Researcher: A phenylalanine sits on a helix of the target, a DUF3168 domain-containing protein from Chloroflexota, beside an exposed strand edge. How does this minibinder meet it?

Target: MFRSALTALSNLSVSGVSVNYDIDTVPDIIHRGQLPALLVLPIEPQPAGEGFEVIGFADGIKTMTYTVTHLLLVAPSAAGNGVKSHLPDLIDLIDNYFMALAASVTLGGALMEPARVHVEPGVFTYGETDYIGCAFRHVWMVQI

Starting binder: MEILKAGENMLEAEFPRQDVSFREALRAAARNRGLDEDEDIEDIAMSSTVDWDAEGDKATLTIYFLN

Computed backbone of the complex, before any changes:
Amino acid sequence: MFRSALTALSNLSVSGVSVNYDIDTVPDIIHRGQLPALLVLPIEPQPAGEGFEVIGFADGIKTMTYTVTHLLLVAPSAAGNGVKSHLPDLIDLIDNYFMALAASVTLGGALMEPARVHVEPGVFTYGETDYIGCAFRHVWMVQI
Amino acid sequence: MEILKAGENMLEAEFPRQDVSFREALRAAARNRGLDEDEDIEDIAMSSTVDWDAEGDKATLTIYFLN
């Protein structure tokens, strides 16, 4: 279930993205010809009770939230005329990401309900390079 | 797109599930703040959240402005 959700996320087909890396093959270095790229970052469980309450629908049933980051990298931040020259492309890619996710809001049924997705455009360091991009932070609810 | 709430530092909009548009919401936010929709979109620092209905055909996009 959880690994199926990660696999579905890495298999999203987003128009304009050259590579959506498999969770098992995320590179140390992204070659410029592979941009724009999507990659899944390590998972961090959220503490129970922080804006979420565990509700038992039957005896012993509990849920937990996880935040999974799907990081979109568009271009090195030093490339071209800086950050502003890449914003129109970034906005188009965010819209394309929404279109792809809308077609699979439960990631093919791997999630109990559609994730809440935090969308944070900005500059992100991957390896030793800063990239213009967007973090899509998925809040997943899973049954434990 | 239907604007559900607009404030000085946020906009909340509802979309058909498959038509969620970050660009359209940003243009609406610029209009609401009296800014040039095409030029000022590129200068707006923002953070947002998108929620699709579990069983419905709608999604809600909320944008928070950072400046």

Modeller: Every structure and outcome here is a computed prediction, untested by experiment. The target's F98 is covered by the binder's V20, F22, V50 and W52, while binder strand 3 pairs with the target's V117 and V119. The binder ends at residue 67, so higher numbers always belong to the target. Each mutant is compared with the parent, the best design so far.

Researcher: Take S21L and E42R. Loop residue S21 grazes D95, and E42, on helix 2, rests against L87 and P88.

Modeller: The modelled interaction gets weaker. L21 still only grazes D95, R42 trades P88 for K84, and V50 loses its packing against V117. Arginine may be unwelcome beside a positively charged lysine.

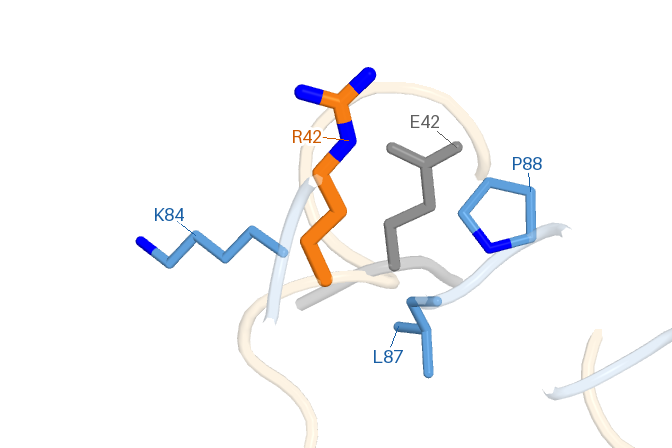
E42R beside the target's K84, L87 and P88, with the old side chain gray, the new one orange and target residues blue. Only one of the repeated predictions is pictured each time, with dashes for its possible hydrogen bonds; the description keeps to bonds found in a majority of the models.

Researcher: What about Q18K, R23V, D43L and V50I? Q18 brushes A102, and V50 meets F98 and V117. R23 touches I91, hydrogen-bonds to P88's backbone and forms a salt bridge with D92; D43 forms one with K84.

Modeller: They weaken the predicted interaction. K18 brushes M99 and I50 keeps valine's contacts, but V23 retains only I91 and L43 loses hold of the target. The missing salt bridges are a plausible cause.

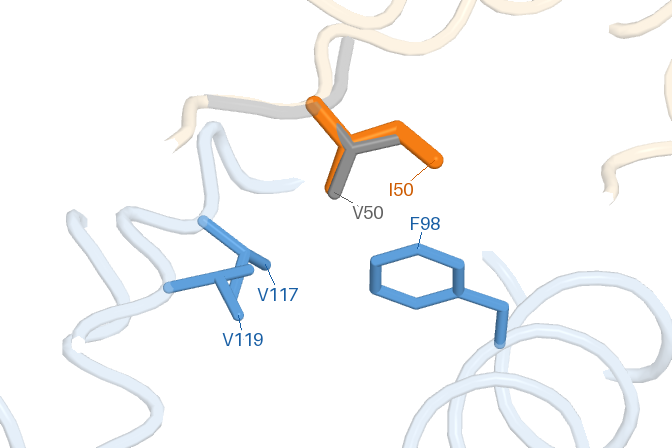
V50I with the target's F98, V117 and V119.

Researcher: And S48W, V50L, D51K and L61V? S48 and V50 pair with V119 and V117, D51 makes a salt bridge with R116, and L61 has no lasting contact.

Modeller: The modelled interaction is far weaker, and the binder cannot be placed reliably. Crowding at the strand edge or lysine facing R116 could contribute, but there are no trustworthy contacts to check.

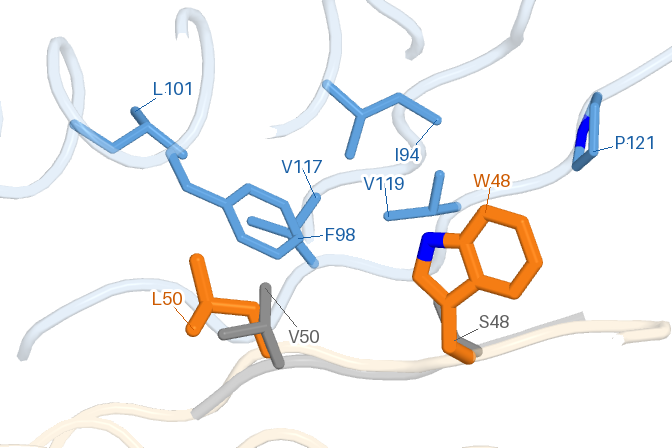
V50L and S48W near the target's F98, V117 and V119.

Researcher: Suppose S21Y joins R23N, changing the serine near D95 and the arginine that reaches P88, I91 and D92.

Modeller: Predicted binding weakens sharply, leaving the placement uncertain. Asparagine cannot supply a salt bridge, but neither can valine, whose mutant stays docked, so that is probably only part of the reason.

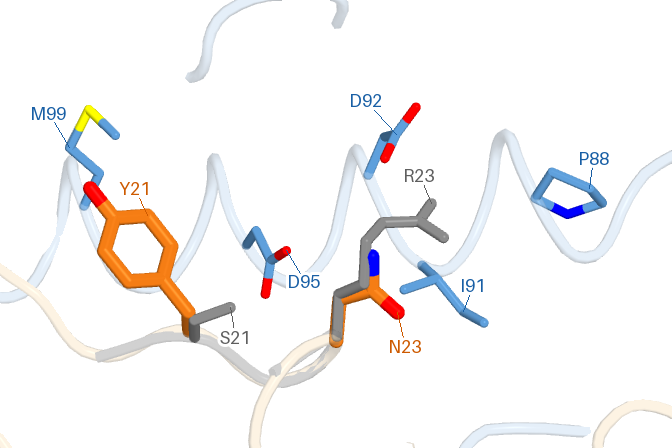
R23N and S21Y near the target's I91, D92 and D95.

Researcher: How about S21N, V50G, D51E and W52Y? S21 is by D95 and D51 by R116. V50 and W52 share F98, with W52 also reaching L101, A102 and V105.

Modeller: A much weaker modelled interaction results, with no dependable docking. Glycine removes a hydrophobic side chain and tends to loosen strands, which may undermine the pairing.

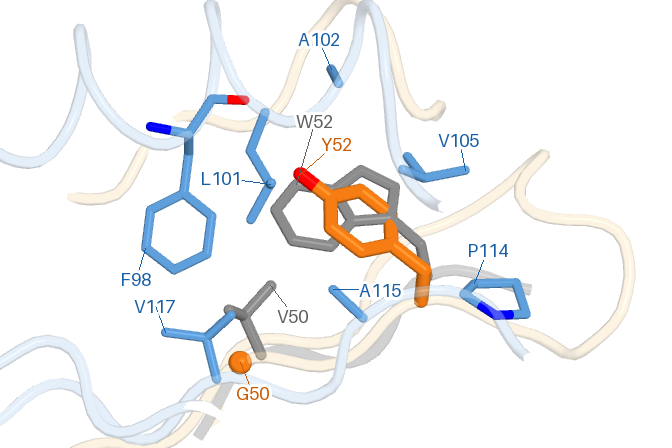
W52Y and V50G near the target's F98, L101, A102 and V117.

Researcher: Consider E42I, at the L87 and P88 contact, with D51E, at the bridge to R116.

Modeller: The modelled interaction is about unchanged, and the parent stays. Both new residues keep those contacts. Position 42 apparently needs no negative charge, and the longer acid at 51 still reaches R116.

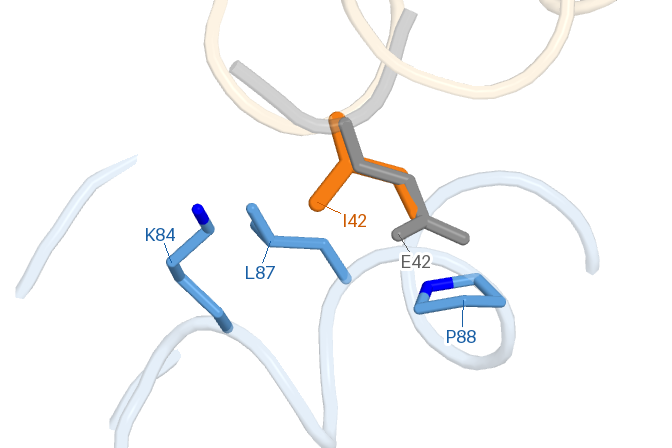
E42I beside the target's K84, L87 and P88.

Researcher: What if E42L changes that same helix contact, alongside T49S? T49 touches R116 and hydrogen-bonds to H118.

Modeller: Predicted strength holds about level, so neither is kept. L42 meets K84 and L87, while S49 touches R116 and H118 without the hydrogen bond, which seems dispensable. Leucine has the same neighbours as arginine at 42, supporting the suspicion about charge.

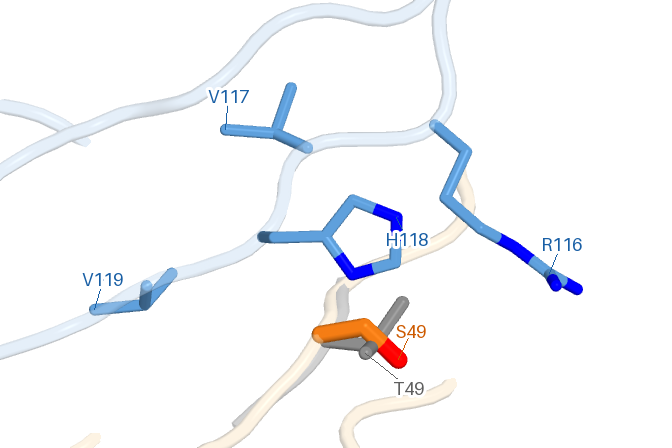
T49S opposite the target's R116 and H118.

Researcher: Now A45M and V50Q. A45, on helix 2, makes no persistent contact; V50 lies against F98 and pairs with V117.

Modeller: The modelled interaction gets much stronger, and this becomes the parent. Q50 keeps the pairing and the F98 contact, adding a hydrogen bond to F98's backbone. R17 and V20 gain packing against A102, and F22 against D95. M45 has no lasting target contact. The new hydrogen bond may help, but the replacements' shares cannot be separated.

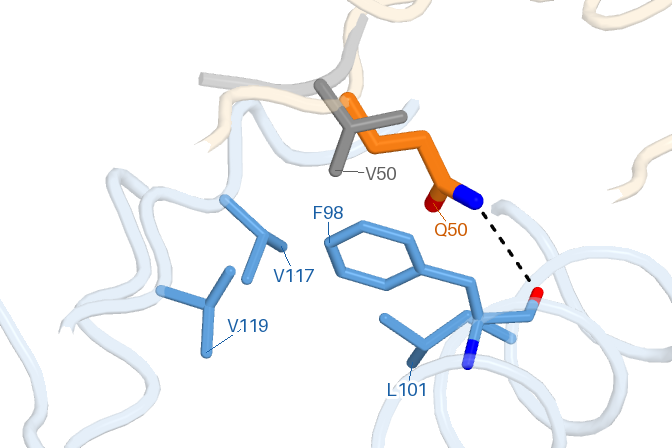
V50Q with the target's F98, V117 and V119.

Researcher: Then Q50V with W52F? That reverses the glutamine at F98 and replaces a tryptophan now touching A102, V105 and P114.

Modeller: Stronger again in the prediction, and both carry forward. The binder slides along the target strand: V50 now pairs with V119, and F52 with V117. F52 nestles among F98, L101, A102 and V117, while M45 meets L87, L90, I91 and P121. The smaller ring may permit this new register, which holds despite losing the bridge from D43 to K84.

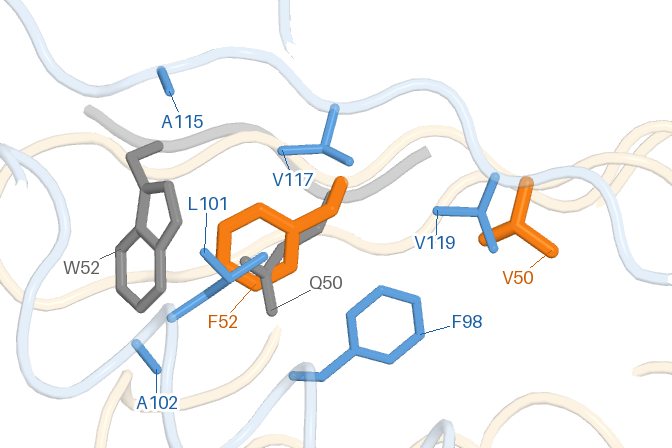
W52F and Q50V near the target's F98, L101, V117 and V119, with the old binder laid onto the new pose.

Researcher: What do F22Y and D53E do? F22, on helix 1, touches I91, I94, D95 and F98, and its backbone hydrogen-bonds to D95. D53 skims R116.

Modeller: There is little change in the modelled interaction, and the parent remains. Y22 keeps everything except I91, and E53 settles against R116. The site seems to tolerate either aromatic ring.

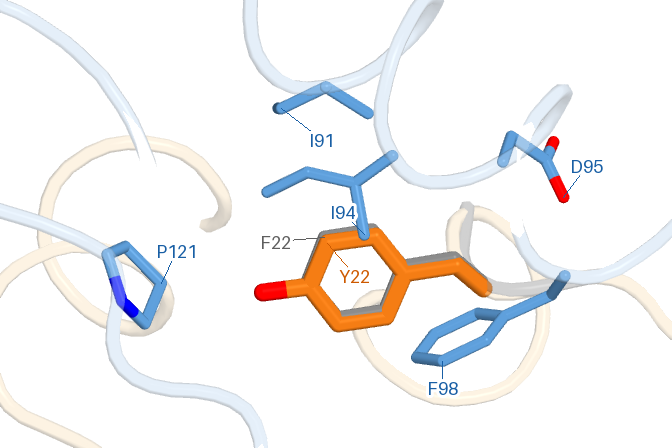
F22Y among the target's I91, I94, D95 and F98.

Researcher: And F22V with M45E? That changes the same ring, plus the methionine against L87, L90, I91 and P121.

Modeller: The modelled interaction becomes far weaker, and the binder repositions. V22 keeps I94, F98 and the backbone hydrogen bond, but E45 makes no stable contact. A charge probably suits that hydrophobic patch poorly, and valine fills less space than a ring.

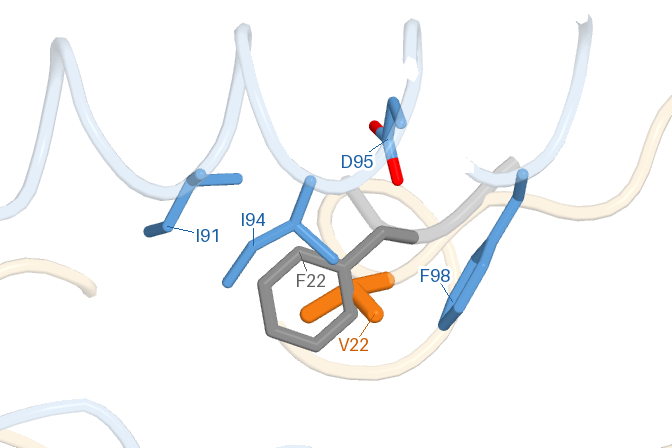
F22V among the target's I91, I94, D95 and F98.

Researcher: Take E42A, V50A, D51S and D53W. E42 touches L87 and P88, V50 pairs with V119, D51 now hydrogen-bonds to H118, and D53 skims R116.

Modeller: Together they give a weaker predicted interaction. A42 keeps only L87, A50 stays paired, and S51 loses the hydrogen bond. W53 spreads over P114, A115 and R116, apparently without compensating for the trimmed side chains.

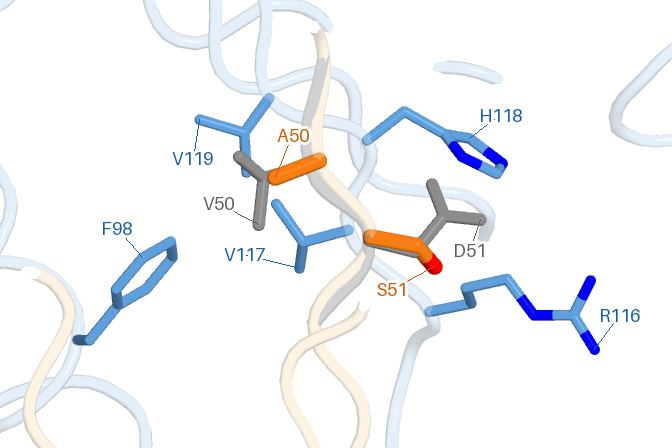
V50A and D51S opposite the target's V117, H118 and V119.

Researcher: What of M46T and S48W? M46, on helix 2, reaches L87 and G122, while S48 lightly contacts P121.

Modeller: Modelled binding gets much weaker. T46 only brushes P121. W48 pairs with V119 and V50 with V117, restoring the starting register. Losing methionine's reach, adding tryptophan's bulk, or both may displace the strand.

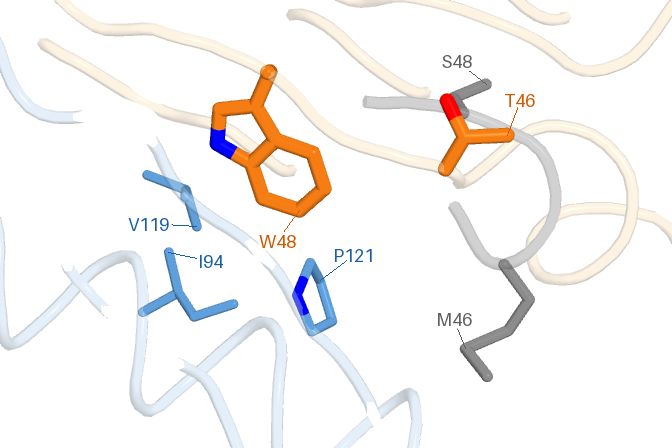
M46T and S48W near the target's I94, V119 and P121, with the old binder laid onto the new pose.

Researcher: Consider D51N and L61R. D51 hydrogen-bonds to H118, and L61, on strand 4, now rests against F98.

Modeller: The predicted interaction weakens greatly as the binder moves, with S48 again pairing with V119. N51 lies against R116, R61 scarcely reaches F98 or V119, and V20 loses F98. Bringing a charge to this hydrophobic centre is a likely cost, though D51N may contribute.

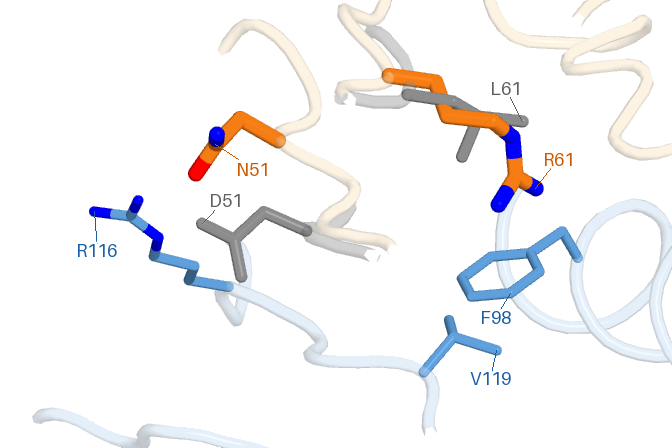
D51N and L61R near the target's F98, R116 and V119, with the old binder laid onto the new pose.

Researcher: How do G7E, D53E, A59I and Y64N fare? D53 skims R116, and the others, on strands 1 and 4, make no lasting contact.

Modeller: They strengthen the modelled interaction, and all pass into the new parent. I59 reaches A102, and V50 gains packing against F98 and V119. E53 still only skims R116, while E7 and N64 stay off the interface. Isoleucine extending the hydrophobic contact is a plausible explanation, though no mutant isolates it.

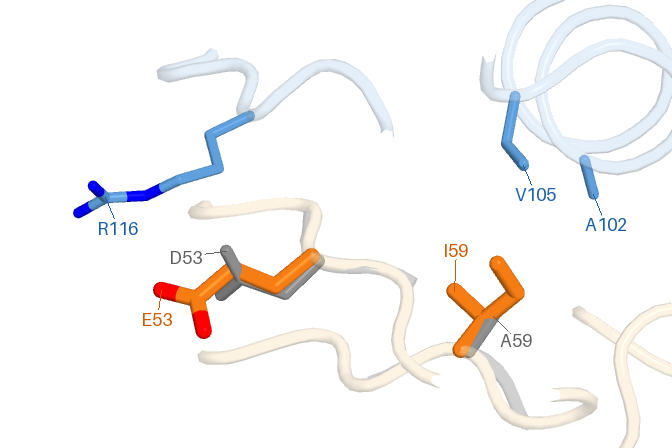
A59I and D53E near the target's A102, V105 and R116.

Researcher: What about T49E, V50I, E53I and L61M? T49 touches H118, V50 meets F98 and V119, E53 skims R116, and L61 lies against F98.

Modeller: The interaction comes out weaker in the model. I53 rests against R116 and M61 keeps F98, but E49 leaves H118, I50 loses F98, and M45 loses L87. The packing may be less snug, though no single cause stands out.

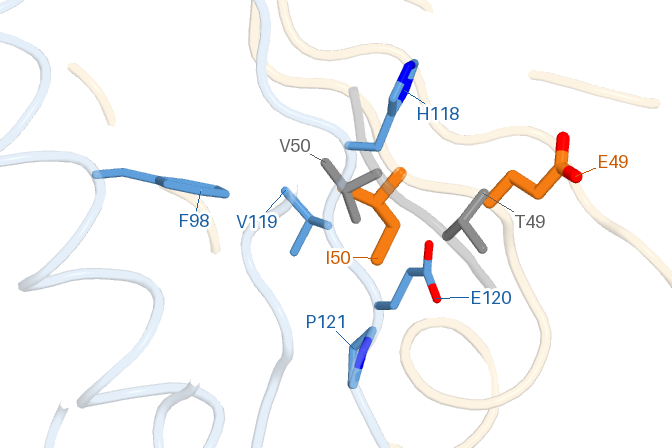
V50I and T49E near the target's F98, H118, V119 and E120.

Researcher: And S21T, E42A, E53F and I59K? S21 grazes D95, E42 touches L87 and P88, E53 skims R116, and I59 meets A102.

Modeller: The modelled interaction gets weaker. T21's backbone hydrogen-bonds to D95, and F53 lies against P114 and R116. However, A42 loses P88, K59 only brushes M99 and A102, and both V20 and V50 let go of F98. The peripheral gains seem not to offset looser central packing.

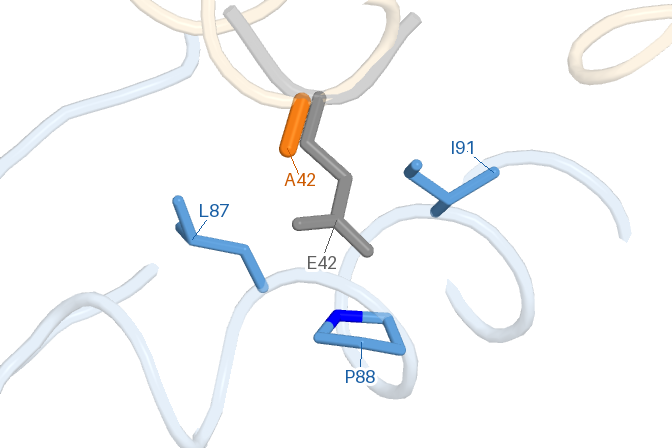
E42A beside the target's L87, P88 and I91.

Researcher: Which design is best overall, and what does this target want?

Modeller: The best carries G7E, A45M, W52F, D53E, A59I and Y64N. Its modelled interaction is far stronger than the starting binder's, and its interface is confidently predicted.

Final binder: MEILKAEENMLEAEFPRQDVSFREALRAAARNRGLDEDEDIEDIMMSSTVDFEAEGDKITLTINFLN

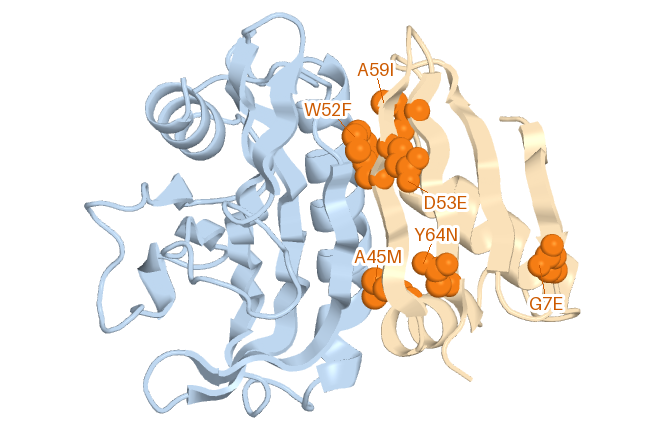
The whole final complex, with the target pale blue, the binder pale orange and side chains that differ from the start as orange spheres.

Modeller: The predictions favor hydrophobic cover around the target's F98, from the binder's V20, an aromatic ring at 22, V50, F52 and L61, with I59 against neighbouring A102. They favor backbone pairing of V50 with V119 and F52 with V117, plus long nonpolar side chains at 45 and 46 reaching toward L87 and P121 or G122. At the rim, R17 bonds to A102's backbone, R23 bridges to D92, and D51 bonds to H118.

Since replacements come in groups, the cautions are inferences. The predictions argue against charges at 45, 59 and 61, tryptophan at 48, arginine at 42, shrinking 22, 46 or 50, and giving up the arginine at 23.